# Side-chain substitutions in a minibinder against a Sourvirus helix-turn-helix protein

A cysteine, set in a loop between a glycine and an aspartate, marked the middle of the site on this target, a helix-turn-helix DNA binding domain protein from an unclassified Sourvirus. Facing it was a minibinder of 63 residues that presented two helices. All structures and outcomes here were computed, and none was confirmed by experiment.

Target sequence: MTRQSYVEGQGELLRARRNYMGLDPVDLAELLGFNADSGAQHVKKIERNQKDCPEAVFTRVAELTRAFDVIVDDLIEDWETNGAPEVMPIVRGCDPLYRAAAGRAAVEYGNITPIIVGGDQPQTARKAG

Starting binder sequence: SAEVLRYLRRAIRNLQRKIDDLRALIAAKKEQGEDDTEATEDLRIIQGEFREVSAYLRGLLAQ

Computed backbone of the complex, before any changes:
Amino acid sequence: MTRQSYVEGQGELLRARRNYMGLDPVDLAELLGFNADSGAQHVKKIERNQKDCPEAVFTRVAELTRAFDVIVDDLIEDWETNGAPEVMPIVRGCDPLYRAAAGRAAVEYGNITPIIVGGDQPQTARKAG
Amino acid sequence: SAEVLRYLRRAIRNLQRKIDDLRALIAAKKEQGEDDTEATEDLRIIQGEFREVSAYLRGLLAQ
């Protein structure tokens, strides 16, 4: 049986990768398979160097970052080759990684309006009109 | 766009997985005599999202 390996003092890098992907701690906890009740706090503790990060978790976050970039790139390449939509559907209940990457791609490409599909429409600040 | 359709199909797959997980969680809470109100509400929300996204995808495919 192999002992669990840990990476010490790398909380700020983990946080930077999460922020790069546009994920909140709840989202990252979900992607890592952490307990829904306590996973976000677990992520926060690791990021604050209050707990050492398991090496497997540290490696997985790096893999997620690369996967995020691939998803964004694939969307943009498709739009450059085959034409971009006027709107990009964003599914709120979707896998957080794909949801974040879709939003990033729409912003990076430009002239694409993200719209929420599925669930209640967000009540933005009420406007005249 | 092929990638938009791939995204939507993946989203539906993920929503189904969340539904399955919530049903299992609710069953476990009922077996343990624990309060399942929050999980049941989450299930209702996710099921609504699943239906709406599925309808949106069907609309795109009918074009």

The binder's first helix ran from the target's D78 and W79, along the strand bearing P89 and V91, to the loop holding that cysteine, C94. The second helix lay beside the target's V117, G118 and G119. Each variant was made from and compared with the working design, meaning the best so far, initially the starting sequence.

## 1. S1N

Asparagine replaced the binder's first residue, a serine that hydrogen-bonded to the target's D78. Predicted affinity stayed about the same. N1 instead bonded to the backbone of target G83 and rested against P85, so one peripheral contact may simply have stood in for another. The serine was retained.

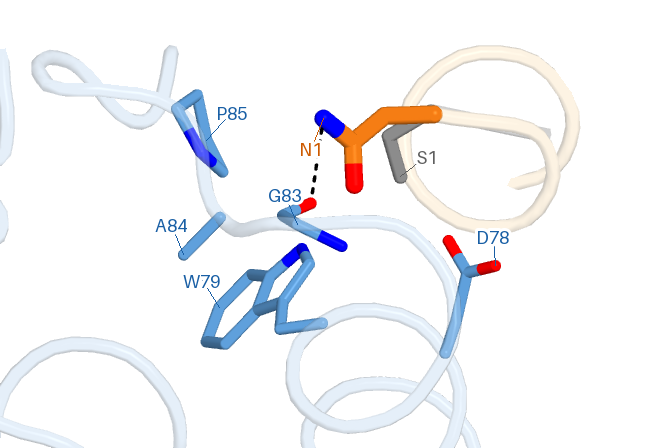
S1N near target D78, G83 and P85, with the old side chain in gray, the new one in orange and target residues in blue. The close-ups each come from a single predicted structure, whose polar contacts are dashed; a bond that most other predictions lack is treated as absent in the text.

## 2. V4W

In the first helix, binder V4 nestled among the target's W79, M88 and P89. With tryptophan there, the variant was predicted to bind worse and was set aside. It could not be placed reliably on the target, leaving its contacts unknown. An indole ring was probably too large for a space that accommodated valine.

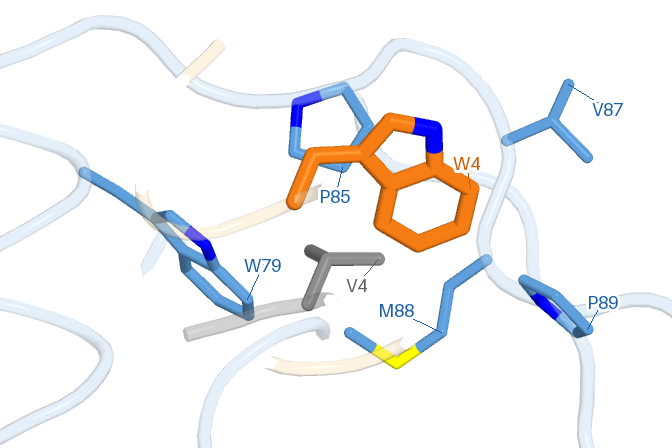
V4W beside target W79, M88 and P89.

## 3. N14G

Glycine removed the side chain of binder N14, which only grazed the target's C94 and D95. The prediction hardly moved, and the working design stood. G14 made no lasting contact with the target, suggesting that the asparagine had contributed little in this setting.

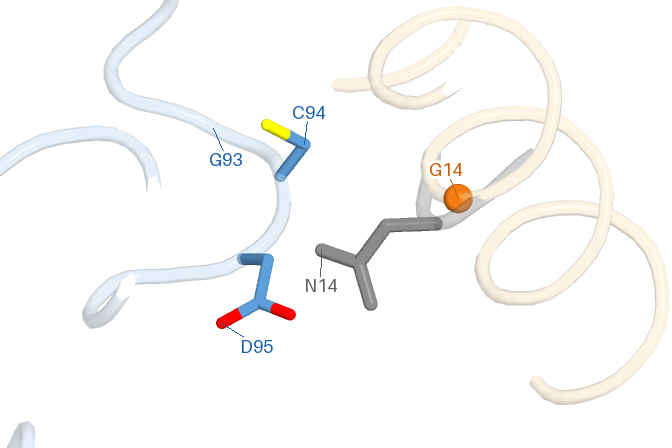
N14G opposite target G93, C94 and D95.

## 4. E49N/V53A

Both substitutions lay in the binder's second helix. E49 had hydrogen-bonded to the backbone of target G93 and lain against G118 and G119, while binder V53 touched target V91 and V117. Predicted affinity increased, and this variant became the working design.

N49 formed hydrogen bonds to the backbone of target R92 and G119, and A53 kept the contact with target V91. An amide can both donate and accept hydrogen bonds, which may suit exposed backbone better than a carboxylate does, and alanine may have let the helix settle closer. Neither substitution was tested alone, so the credit belonged to the pair.

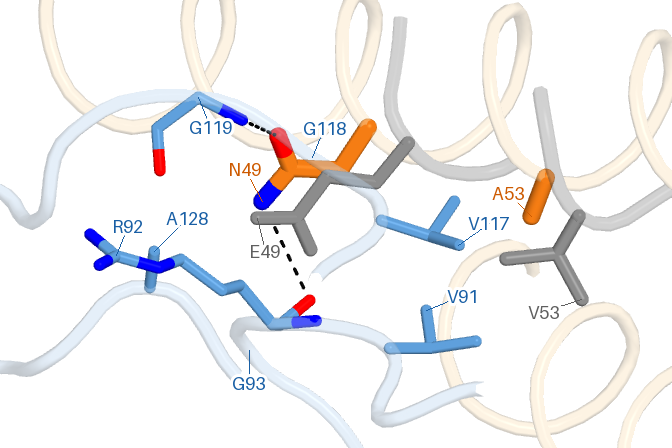
E49N/V53A with target V91, R92, G93, V117, G118 and G119.

## 5. D42E

Binder D42, which leaned on the target's P122 from the second helix, was lengthened to glutamate. There was no appreciable change in predicted affinity, and aspartate stayed. E42 found no consistent partner, so the contact with the proline appeared to be dispensable.

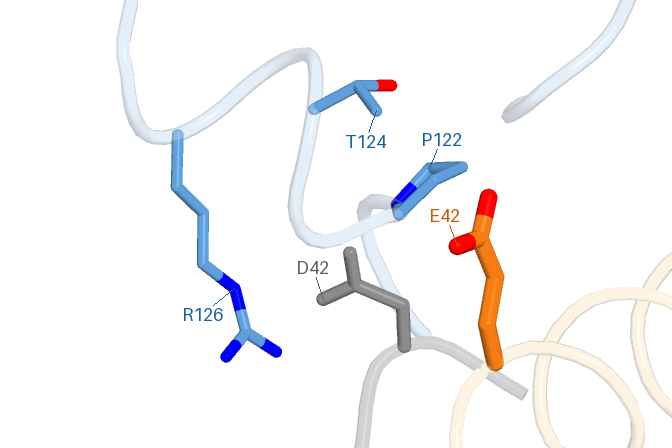
D42E near target P122, T124 and R126.

## 6. L22Y/I46W

Aromatic residues replaced binder L22, which had no regular contact with the target, and I46, which touched target G93. Predicted affinity decreased, and neither was kept. Y22 remained off the interface, whereas W46 met target G93 and also reached P122. The added contact did not explain the decline, and either substitution could have been responsible.

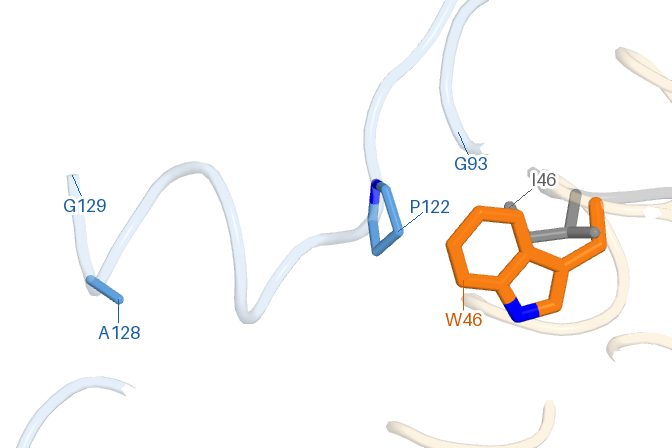
I46W beside target G93 and P122.

## 7. A11I/N49D

Binder A11, tucked against the target's V91 and C94, became isoleucine, and binder N49, bonded to the backbone of target R92 and G119, became aspartate. The variant was predicted to bind far worse and was dropped.

No dependable bound arrangement emerged. Isoleucine may have overfilled a space suited to a methyl group, while a charged aspartate side chain cannot donate hydrogen bonds to backbone carbonyls. The two possible causes could not be separated.

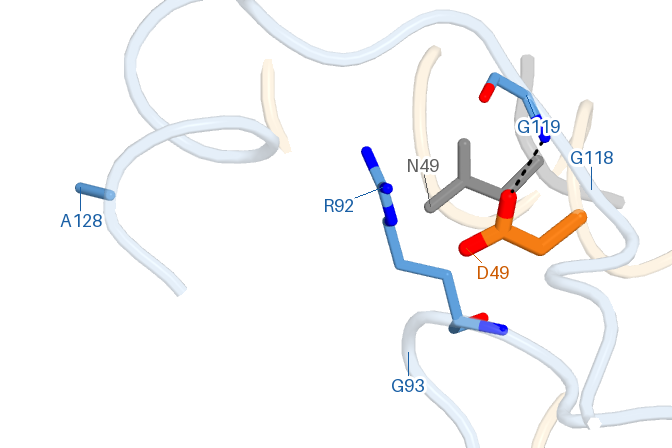
N49D with target R92, G93, G118 and G119.

## 8. L15V/D42E

This variant shortened binder L15, which contacted target C94, and again put glutamate in place of binder D42, next to target P122. Predicted affinity decreased sharply, and the working design was unchanged.

The binder's placement became uncertain. Because D42E alone had been neutral on the same background, L15V was the likelier cause. Valine has a shorter reach than leucine and, being branched next to the backbone, is less favorable in a helix.

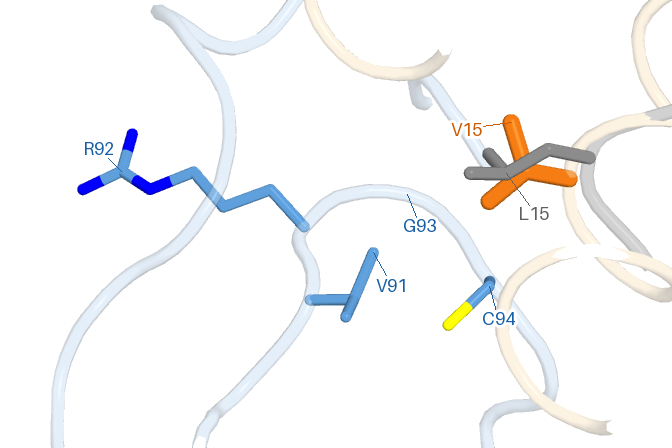
L15V laid onto the earlier design's pose, near target V91, G93 and C94.

## 9. R10E

Glutamate reversed the charge of binder R10, which formed a salt bridge with the target's D95 and lay against Y98. The variant was predicted to bind about as well as before, and arginine remained. E10 merely brushed target Y98, with the salt bridge gone. Ion pairs open to water often add little net stability, which may have been the case here.

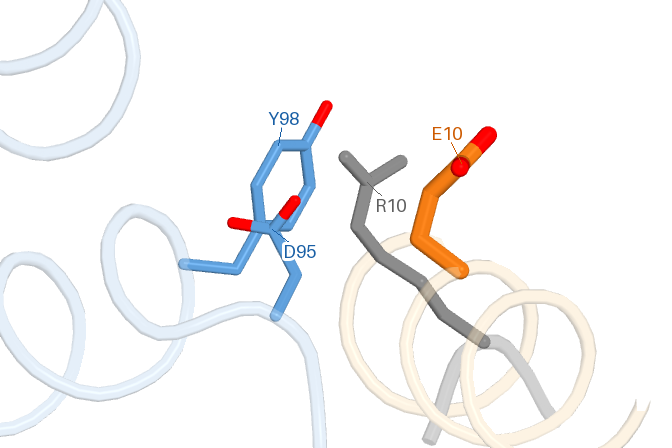
R10E facing target D95 and Y98.

## 10. N14V

In the working design, binder N14 now touched target C94 and D95 and hydrogen-bonded to the latter's backbone. Exchanging it for valine left predicted affinity essentially level, so the substitution was not adopted. V14 touched the same residues without the hydrogen bond, implying that the bond was worth little or that nonpolar contact made up for it.

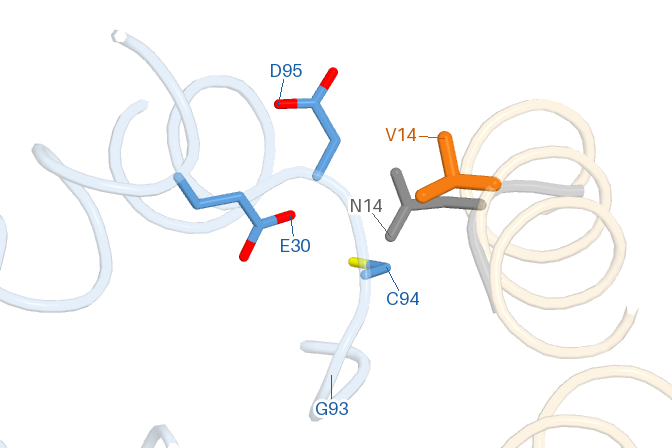
N14V near target E30, C94 and D95.

## 11. L15D

Aspartate took the place of binder L15, the leucine resting on target C94. Predicted affinity decreased, and leucine was kept. D15 touched target G93 instead, and the hydrogen bonds from binder N14 to target D95 and from binder N49 to target R92 disappeared. Like valine, aspartate probably lacked the nonpolar reach to sit well against this loop, and its charge would be costly to shield from water.

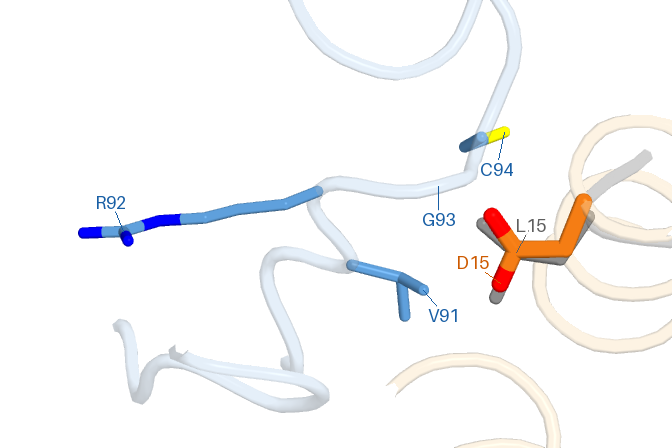
L15D opposite target R92, G93 and C94.

## 12. I45Q/I46Y

Neighboring isoleucines in the binder's second helix were replaced: I45, which touched target P122, and I46, which touched target G93. The pair made little difference to predicted affinity and was not carried forward. Q45 skimmed target D120, while Y46 preserved the contact with target G93. Position 46 could evidently hold an aromatic ring, so the result for L22Y/I46W was no general rule against rings there.

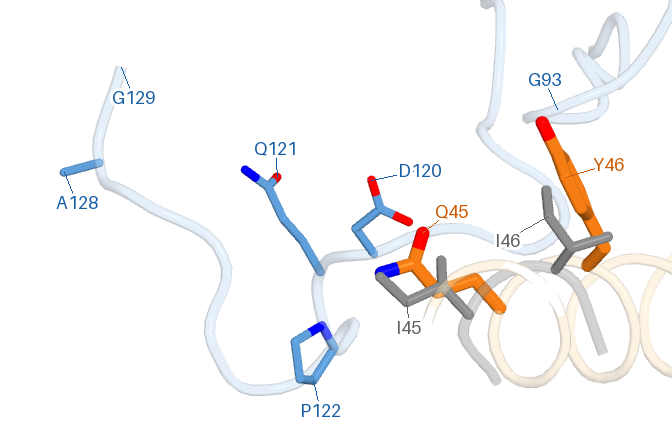
I45Q/I46Y with target G93, D120 and P122.

## 13. E3A

Binder E3 lay against the target's D78, bringing two negative charges close together. With alanine in its place, the variant was predicted to bind better and became the working design.

A3 fitted against target L75 and D78 and made a backbone hydrogen bond to D78. Farther along the helix, binder Y7 gained contact with target A102, and binder K18 bonded to the backbone of target C94. Relief of charge repulsion plausibly let the first helix seat more snugly.

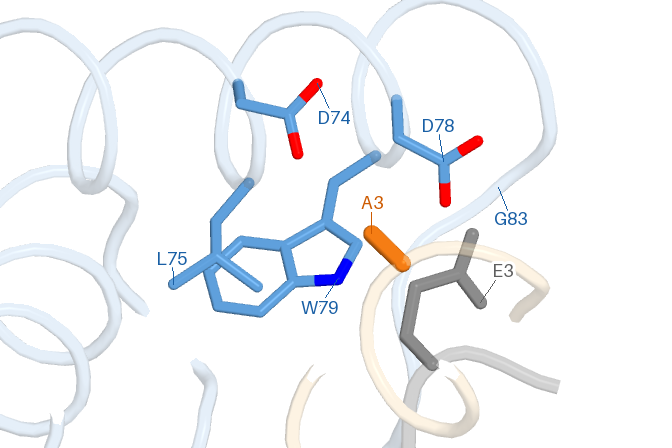
E3A beside target D74, L75, D78 and W79.

## 14. A11L/L15W

Larger side chains went in at binder A11, which faced target V91 and C94, and binder L15, which now covered target G93 and C94. A large decrease in predicted affinity followed, and the pair was discarded.

The modelled complex was too uncertain for contacts to be read. Crowding against the cysteine loop was a reasonable explanation, consistent with A11I/N49D, although neither variant isolated position 11.

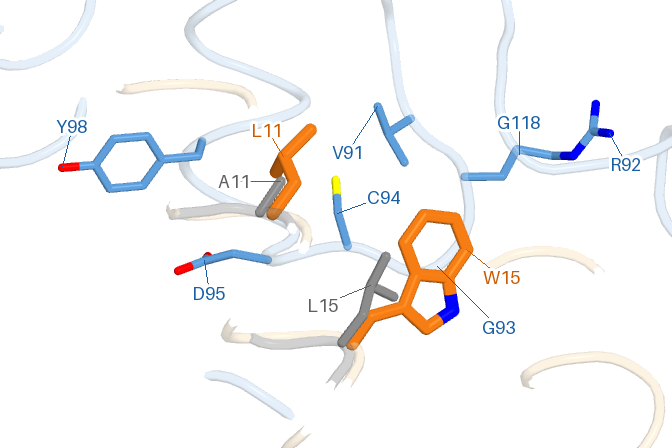
A11L/L15W with target V91, G93, C94 and Y98.

## 15. R6A/L8K

Alanine replaced binder R6, which had no settled partner on the target, and lysine replaced binder L8, which sat against target P89. This combination was predicted to bind much worse and went no further.

It yielded no trustworthy docked position. Putting a charge at the nonpolar proline contact seemed the more likely cause, but a contribution from the lost arginine could not be excluded.

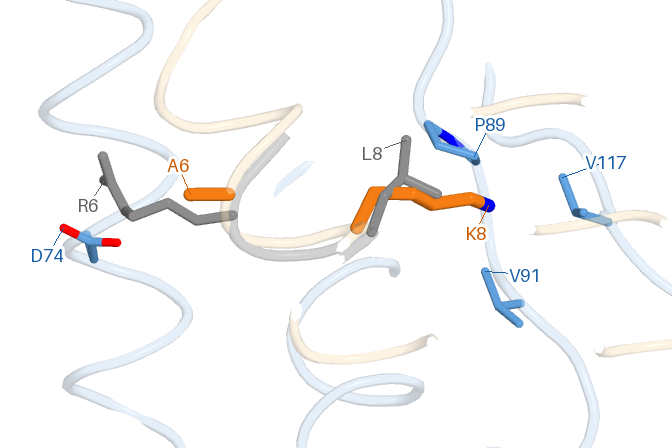
R6A/L8K laid onto the earlier design's pose, near target D74, P89, V91 and V117.

## 16. R10A

Binder R10, by this stage lying along target Y98 and hydrogen-bonding to it, was trimmed to alanine. Predicted affinity held roughly steady, leaving the working design as it was. A10 still touched the tyrosine, without the hydrogen bond. Together with R10E, this suggested that neither the length nor the charge of arginine was essential.

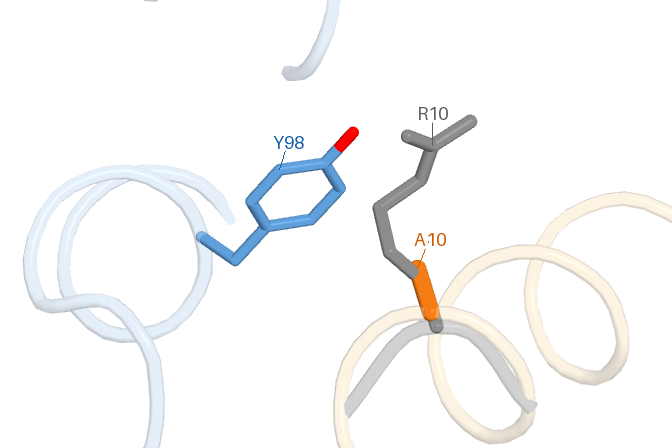
R10A next to target Y98.

## 17. N14S

Serine was substituted for binder N14, which contacted target C94 and D95 and bonded to the D95 backbone. Predicted affinity increased, and the working design took up the substitution.

S14 kept that hydrogen bond and the contact with target D95, while binder Y7 gained a bond to the backbone of target P89. Since glycine and valine had both been neutral, the advantage may have come from combining small size with a hydrogen-bonding group.

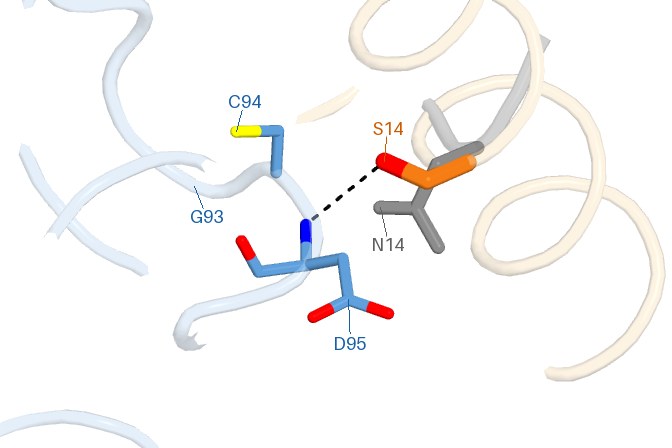
N14S opposite target G93, C94 and D95.

## 18. A2G

At the start of the first helix, binder A2 made only glancing contact with target D78. Changing it to glycine had no clear effect on predicted affinity, and alanine was retained. G2 touched the same aspartate just as lightly, so the methyl group seemed to matter little.

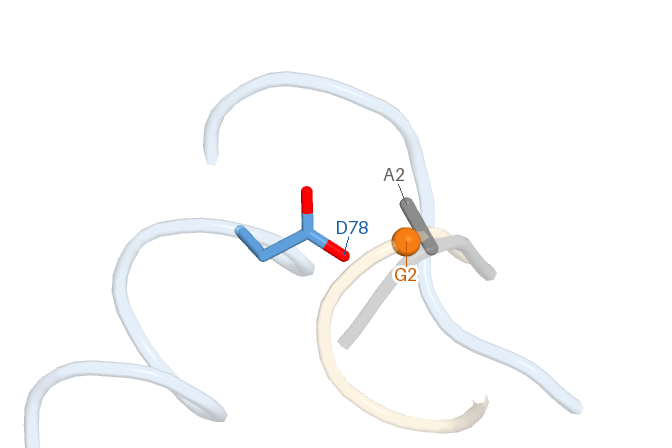
A2G near target D78.

## The overall best design and what the target favored

The best design carried E3A/N14S/E49N/V53A and was predicted to bind far better than the starting sequence, with a confidently modelled interface.

Final binder sequence: SAAVLRYLRRAIRSLQRKIDDLRALIAAKKEQGEDDTEATEDLRIIQGNFREASAYLRGLLAQ

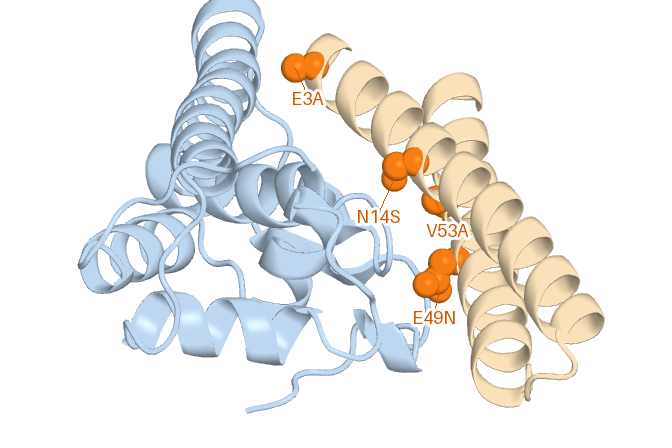
The whole final complex, with the target in pale blue, the binder in pale orange and the side chains that differ from the start as orange spheres.

The predictions favored a closely fitted, largely nonpolar face on the binder's first helix. That meant valine at position 4 against target W79, M88 and P89, leucine at 8 on target P89, alanine at 11 against target V91 and C94, and leucine at 15 over target G93 and C94. The evidence for positions 8 and 11 came only from paired substitutions. Binder Y7 bonded to the backbone of target P89 and V91, binder K18 formed a salt bridge with target E30, and binder Y56 covered target P89, I115 and V117, though none of these was varied.

Around that face, the predictions favored a small, uncharged residue at binder position 3, beside target D78, and compact, neutral hydrogen-bonding groups toward the backbone of the target's loops: serine at 14 and asparagine at 49, the latter together with alanine at 53. Binder positions 1, 2, 10 and 42 tolerated the single substitutions tried. The features to avoid, as far as the predictions went, were a negative charge at 3, a bulky ring at 4 and a short or acidic side chain at 15, and, less certainly, extra bulk at 11 or 15, a charge at 8 and a carboxylate at 49.